# Editing an antibody Fv against a Cytophagales DUF1508 protein

The starting design was an antibody Fv bound, in the model, to a DUF1508 domain-containing protein from Cytophagales. All structures and binding effects here were calculated, not observed experimentally.

Target: MGKFKVFKSTVNQQYFFRFNASNGEQILSSEMYTTKQNCYNGIAAVKSRAPYDSAYLRIDNPLDYRFNMISTNYQVIARSSEGYTTKVNRENAIGVVKNEAPTAPIEDLS

Starting design: VH: EVQLVESGGGLIQPGGSLRLSCAASGFTERSYRSSWVRQAPGKGLEWVSVIYASGRIYYADSVKGRFTISRDNSKNTLYLQMSSLRAEDTAVYYCARISSSDEEYWGQGTMVTVSS VL: DIQMTQSPFTLSASVGDRVTITCRASQSIYNDLNWYQQKPGKAPKLLIYAAFVLQSGVPSRFSGSESGTDFTLTISSLQPEDFATYYCQQDWGVSYTFGQGTKVEIK

Folding the sequences together gives this model.
Amino acid sequence: MGKFKVFKSTVNQQYFFRFNASNGEQILSSEMYTTKQNCYNGIAAVKSRAPYDSAYLRIDNPLDYRFNMISTNYQVIARSSEGYTTKVNRENAIGVVKNEAPTAPIEDLS
Amino acid sequence: EVQLVESGGGLIQPGGSLRLSCAASGFTERSYRSSWVRQAPGKGLEWVSVIYASGRIYYADSVKGRFTISRDNSKNTLYLQMSSLRAEDTAVYYCARISSSDEEYWGQGTMVTVSS
Amino acid sequence: DIQMTQSPFTLSASVGDRVTITCRASQSIYNDLNWYQQKPGKAPKLLIYAAFVLQSGVPSRFSGSESGTDFTLTISSLQPEDFATYYCQQDWGVSYTFGQGTKVEIK
């Protein structure tokens, strides 16, 4: 089962989330949020946008293929946690987000 | 008890080959990445290679083309096949893995000495 | 490869001191930065991941921060067991480079 994890920085009291696929692999990382509620709103945005291919802005560099997830007004809501050495591997990761993120539970580790 | 144990180190001549193993026991969670890290005597840490749950593999430039990371999930074992060994490959080789709960585990290391 | 430049190379301190170690990435790595502690003859130990998050069992005197591509490990009050070598590592790129290390020694 895919999973969102919420973390808190003890230094500046800010929050961020990561999304892990069912195989445990980390796929998405968020920006820092000043409140936990905004972090949860970011997760909700990922969940609602995940099924739509238009939510994925692909970033192509040789041997380092990445993507950002974007809102309908083109704000970045999450980034791929890693680079993929092939386009196929990046597209497989996007497919996992599409399939698993909409129903993934949240593990609040803050 | 969660444990990683490296083996297969030893003394080898330049140009030789060696296969390192890292046996894992006591793990109940899947690992999302497993890696090899080496440390030459008296020197700092150097990342060598990583393999992800998805099967993605990356290598440091210094070993690319000479070393091959692999795993056998049925034996819960990580491997590093080293070939065309050079004196600068002399190091303690550690395996490490990160579980899906973000816990990181390290083995004790195995020494590889490349010398005539 | 993404280069990680650590400073200082060596740091002398007394028990109770506040110790700060810095690491600069050669490009943006977001918060994909880990801090390790290594004592002689031992495997490295993860202290901090994601620039900020303490690993399980790590004392609260350790903390991490970031500003752009500059990352900081702070020990708020140095203890005898904290004399060790500290490494940063980035895991954002397709190679996972370490800094060269900072040895914290008894003054």

Numbering runs sequentially along each chain, with HC and LC marking the binder's heavy and light chains. CDR-H2 sat against target loops bearing E25 and E82, while CDR-H3 reached target K5. The light chain lay across the strands, meeting target R18, R66 and R79 with CDR-L1 and CDR-L3, and target F7 and F16 with CDR-L2. Each candidate was made from, and compared with, the incumbent, the best design up to that point.

## 1. HC R56K

Carrying HC R56K, the binder was predicted to bind far worse than the incumbent. This CDR-H2 arginine had formed salt bridges with target E25 and E82 and packed against target Y84 and N89. With lysine, the complex could not be placed reliably. The charge was retained, so the arginine's reach and broad, flat guanidinium group probably mattered too.

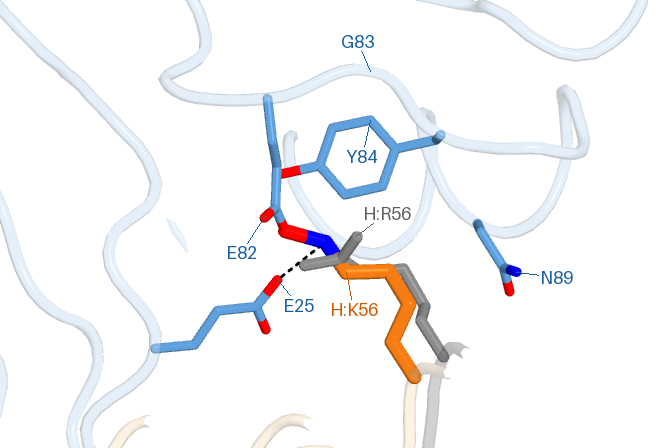
HC R56K near target E25, E82, Y84 and N89, with the old side chain gray, the new one orange and target residues blue. These views use one predicted model apiece and draw its polar contacts as dashes; a bond that most other predictions lack is treated as absent in the text.

## 2. HC S101N

Against the incumbent, the HC S101N variant roughly tied on predicted affinity. Serine and asparagine alike only grazed target K5 from CDR-H3, suggesting room for a modest polar substitution. The edit was not kept.

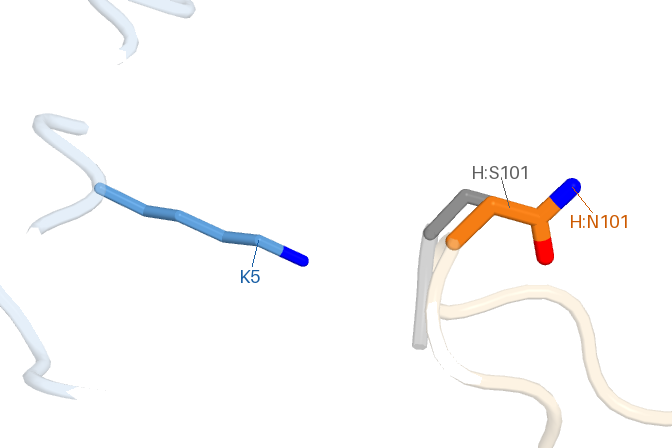
HC S101N beside target K5.

## 3. HC Y52W, HC A53K and LC A50L

Introducing HC Y52W, HC A53K and LC A50L gave far looser predicted binding, with no dependable pose. In CDR-H2, Y52 had packed on target E25 and E82 and hydrogen-bonded to the latter, while A53 lay against target N23. LC A50, in CDR-L2, had rested on target F16. All three grew, so crowding was plausible, but no single edit could be blamed.

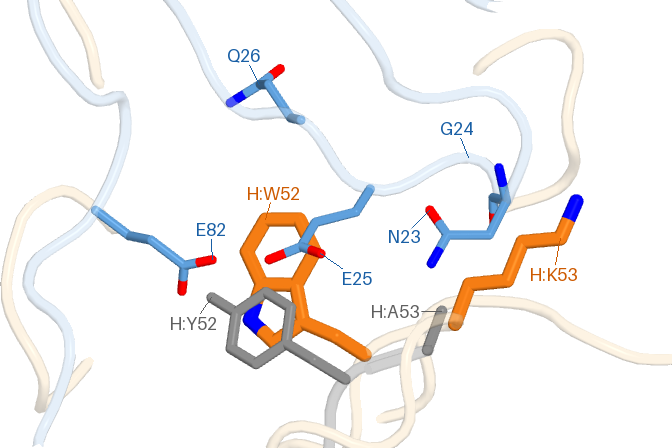
HC Y52W and A53K near target N23, E25 and E82.

## 4. HC R56Q

With HC R56Q, predicted binding fell steeply, and the model settled on no convincing arrangement. Glutamine can donate hydrogen bonds but cannot form the arginine's salt bridges to target E25 and E82, a likely reason for the loss.

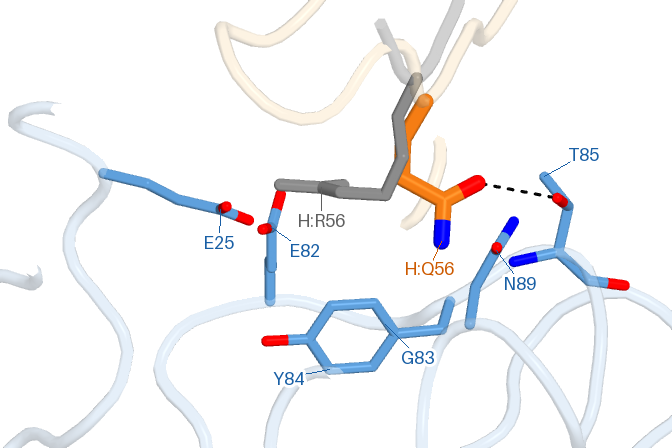
HC R56Q near target E25, E82 and Y84.

## 5. HC S101F

With HC S101F in place, recognition of the target was expected to deteriorate sharply. The serine had scarcely met target K5, yet phenylalanine left the binding mode uncertain. Since asparagine had been tolerated, I suspect the bulky, nonpolar ring suited neither the loop nor its charged surroundings.

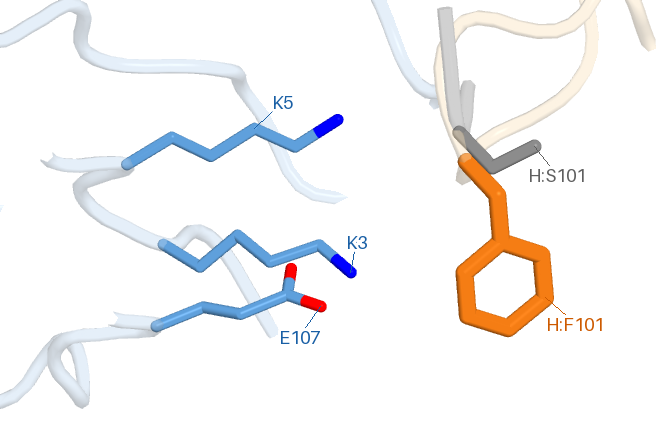
HC S101F near target K3, K5 and E107.

## 6. HC R56N, HC S100L and LC G93K

The modelled interaction of the HC R56N, HC S100L and LC G93K variant lost much strength against the incumbent and had no trustworthy geometry. HC S100 had made a backbone hydrogen bond to target K5, and LC G93, in CDR-L3, had brushed target R66. Removing HC R56 and its salt bridges could have sufficed, so the other edits could not be judged.

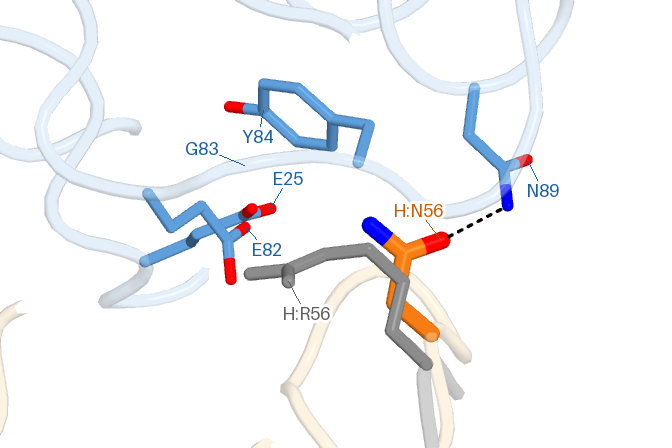
HC R56N near target E25, E82 and Y84.

## 7. HC S101Q

Carrying HC S101Q, the binder was predicted to bind much like the incumbent, which stayed. Serine's faint touch on target K5 gave way to no persistent contact. Glutamine's tolerance suggested that length alone had not been phenylalanine's problem.

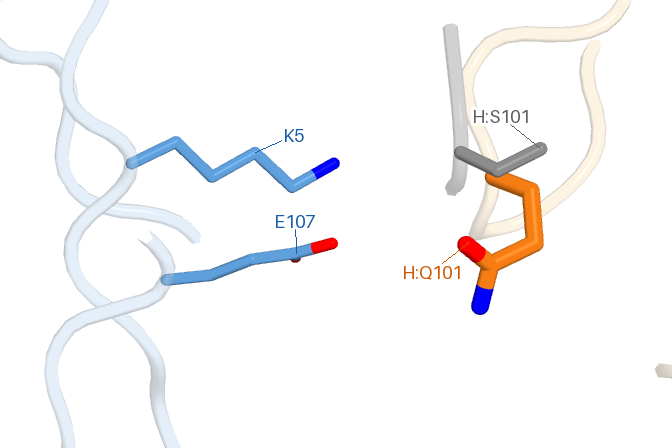
HC S101Q near target K5 and E107.

## 8. HC R30D

Against the incumbent, the HC R30D variant about tied on computed affinity and was set aside. Neither side chain at this CDR-H1 position engaged the target consistently, which probably explained why even a charge reversal mattered so little.

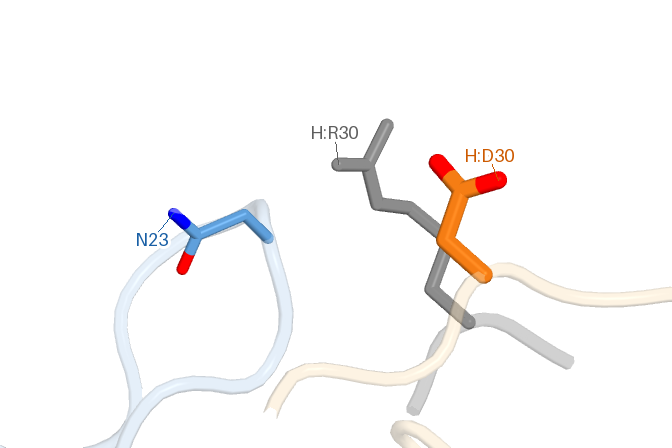
HC R30D with target N23.

## 9. LC Y30I

Introducing LC Y30I loosened predicted binding greatly, leaving no credible docking. The CDR-L1 tyrosine had packed against target R79. An aromatic face can support an arginine through cation–π attraction, which a shorter, branched isoleucine cannot supply; that may have been the cost.

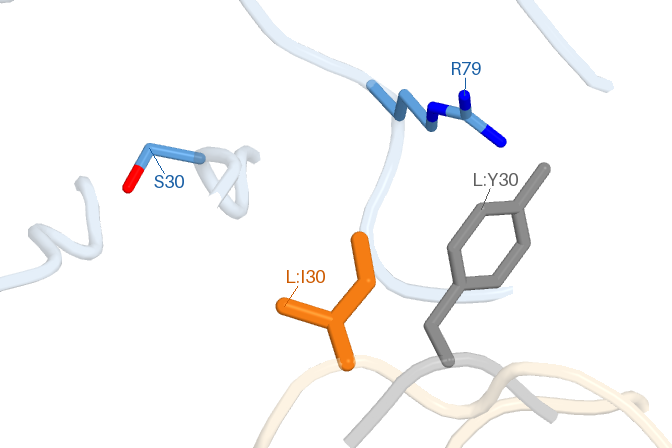
LC Y30I near target S30 and R79.

## 10. HC A53S, HC S54H and LC N31D

With HC A53S, HC S54H and LC N31D, predicted binding dropped a long way, and the pose became unreliable. HC A53 had packed on target N23, HC S54 had hydrogen-bonded to target E25, and LC N31 to target R79. Histidine may have been too large for the serine's place, but the edits were never separated.

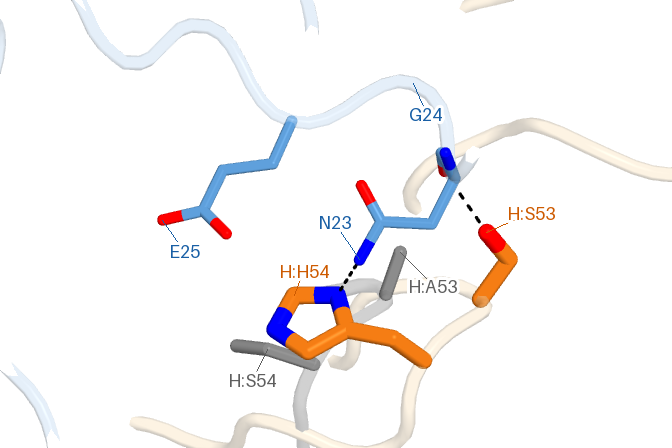
HC S54H and A53S beside target N23, G24 and E25.

## 11. LC V53I

With LC V53I, recognition of the target was predicted to improve. Both side chains packed from CDR-L2 onto target F7 and F16. Isoleucine keeps valine's β-branch and adds one carbon, which probably filled this hydrophobic patch better. The candidate became the incumbent.

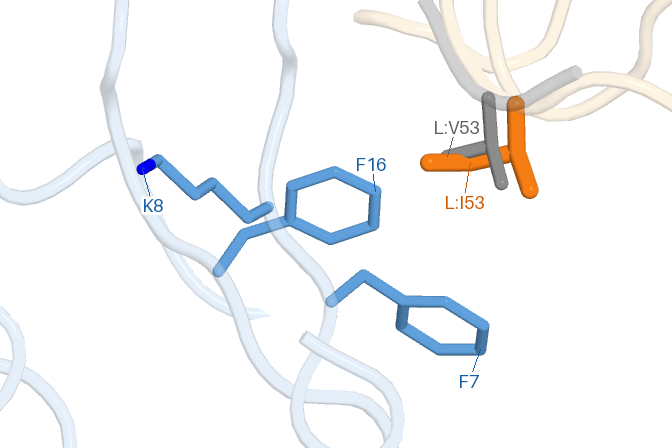
LC V53I against target F7 and F16.

## 12. LC D32N

The interaction made by the LC D32N variant was computed to be far weaker than the incumbent's. The CDR-L1 aspartate had formed salt bridges with target R18 and R79; asparagine merely skimmed target R18 and S81. Their shapes being so similar, the negative charge appeared to be what those arginines needed.

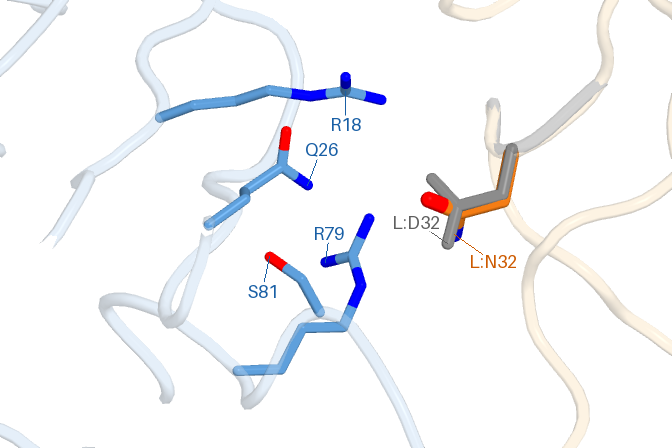
LC D32N near target R18, R79 and S81.

## 13. HC Y52K, HC S100E and HC S101N

Carrying HC Y52K, S100E and S101N, the binder was predicted to bind better than the incumbent, and all three edits went forward. HC K52 replaced the tyrosine's packing and hydrogen bond with a salt bridge to target E82, and HC Y58 gained a hydrogen bond to that same glutamate. HC E100 kept the backbone hydrogen bond to target K5, which HC N101 still only grazed.

A second positive charge beside the acidic loops was an attractive explanation, particularly as S101N had changed little alone, but neither Y52K nor S100E was isolated.

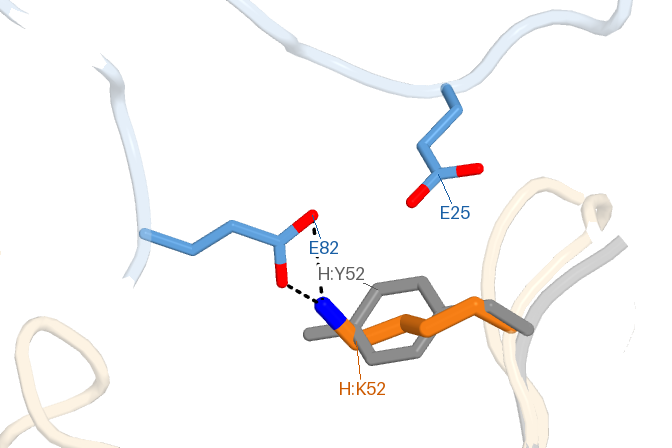
HC Y52K beside target E25 and E82.

## 14. HC D102A

Against the incumbent, the HC D102A variant lost on predicted affinity. The CDR-H3 aspartate had formed a salt bridge with target K5, whereas alanine made no lasting contact. A hydrogen bond gained between LC N31 and target R18 apparently did not compensate.

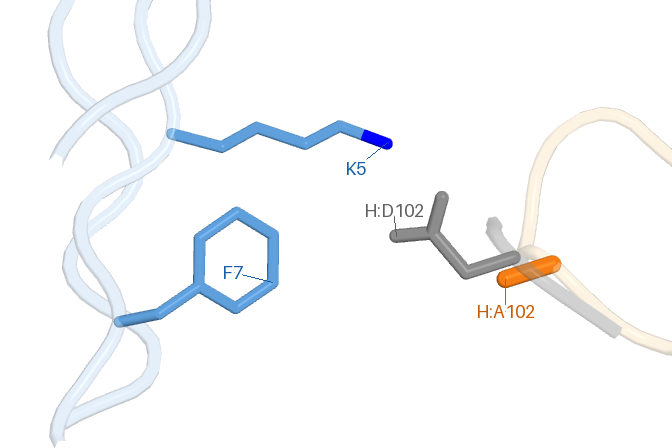
HC D102A near target K5 and F7.

## 15. LC I53V

Introducing LC I53V, a return to the original residue, gave looser predicted binding. Valine still touched target F7 and F16, so the partners were unchanged. Isoleucine had now been preferred in two backgrounds, supporting the idea of a snugger fit.

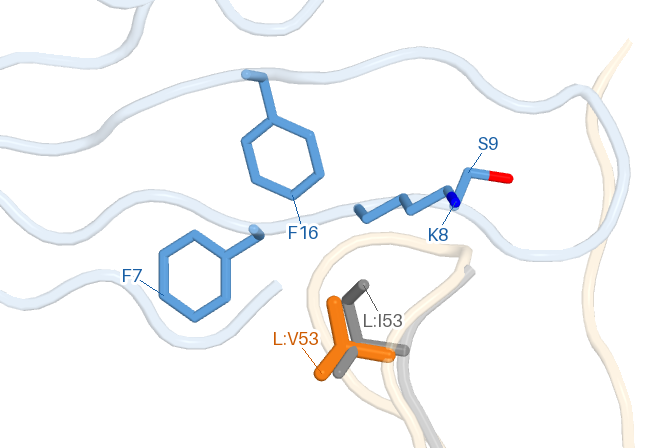
LC I53V against target F7 and F16.

## 16. HC S31G, HC D102Y and LC F52Y

With HC S31G, HC D102Y and LC F52Y, predicted binding went down. HC G31, in CDR-H1, lost the serine's glancing contact with target N23. HC Y102 traded the salt bridge to target K5 for packing on target F7 and a hydrogen bond to target Q26. LC Y52, in CDR-L2, packed on target S9 and M32 as phenylalanine had. Given the D102A result, the missing salt bridge was the likeliest cause, though unproven.

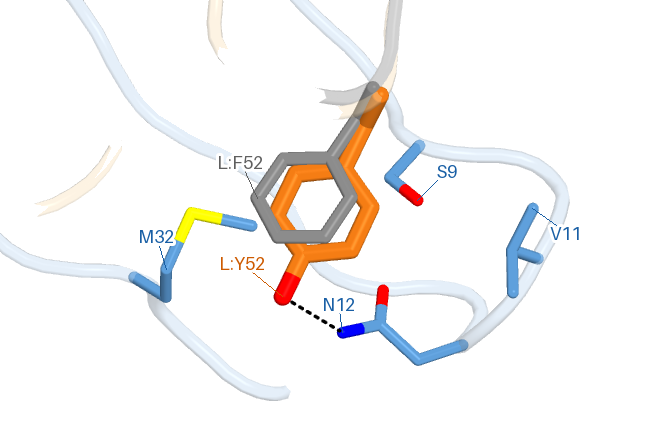
LC F52Y near target S9, V11 and M32.

## 17. LC S95K

With LC S95K, recognition of the target was expected to improve, and the candidate became the incumbent. Neither residue at this CDR-L3 position held a contact with the target, and the hydrogen bond from HC Y58 to target E82 disappeared. The contacts did not explain the gain.

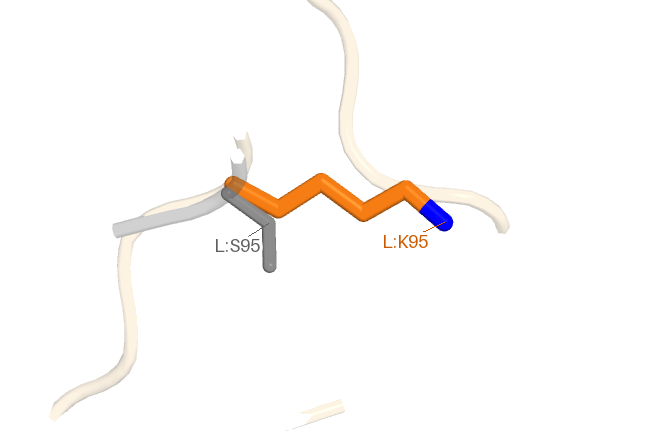
LC S95K, with no target residue close enough to be drawn.

## 18. HC R56E, LC D32S and LC V94K

The modelled interaction of the HC R56E, LC D32S and LC V94K variant lost a great deal of strength, and no clear pose emerged. HC R56E put an acid where arginine had bridged target E25 and E82, while LC D32S removed the charge paired with target R18 and R79. Either might have sufficed, obscuring the effect of replacing LC V94, which by then packed on target G83.

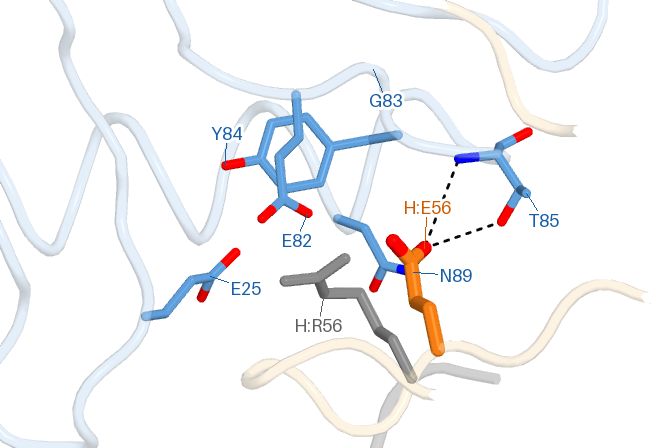
HC R56E near target E25, E82 and Y84.

## The final design

The best design was candidate 17, carrying HC Y52K, S100E and S101N with LC V53I and S95K. It was predicted to bind far better than the start, with a confidently modelled interface.

Final design: VH: EVQLVESGGGLIQPGGSLRLSCAASGFTERSYRSSWVRQAPGKGLEWVSVIKASGRIYYADSVKGRFTISRDNSKNTLYLQMSSLRAEDTAVYYCARISENDEEYWGQGTMVTVSS VL: DIQMTQSPFTLSASVGDRVTITCRASQSIYNDLNWYQQKPGKAPKLLIYAAFILQSGVPSRFSGSESGTDFTLTISSLQPEDFATYYCQQDWGVKYTFGQGTKVEIK

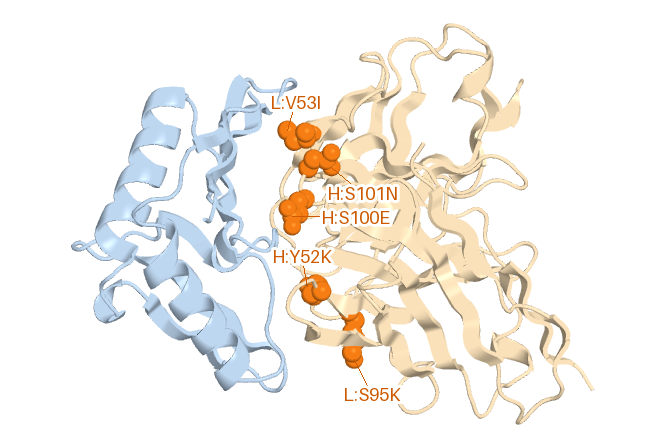
The whole final complex, with the target pale blue, the binder pale orange and side chains that differ from the start as orange spheres.

## What this target wants

The predictions favored matched charges at three places: arginine specifically at HC 56 for target E25 and E82, aspartate at LC 32 for target R18 and R79, and aspartate at HC 102 for target K5. Lysine at HC 52 added to this pattern, although its support came from a combined edit. They also favored tyrosine at LC 30 against target R79, and isoleucine over valine at LC 53 against target F7 and F16. Lysine at LC 95 was preferred for no evident reason.

HC 30 tolerated a charge reversal, and HC 101 accepted polar amides. The predictions argued against phenylalanine at HC 101, against giving up the salt bridges of HC R56, LC D32 or HC D102 and, more tentatively, against enlarging the small contact residues HC A53, HC S54 and LC A50.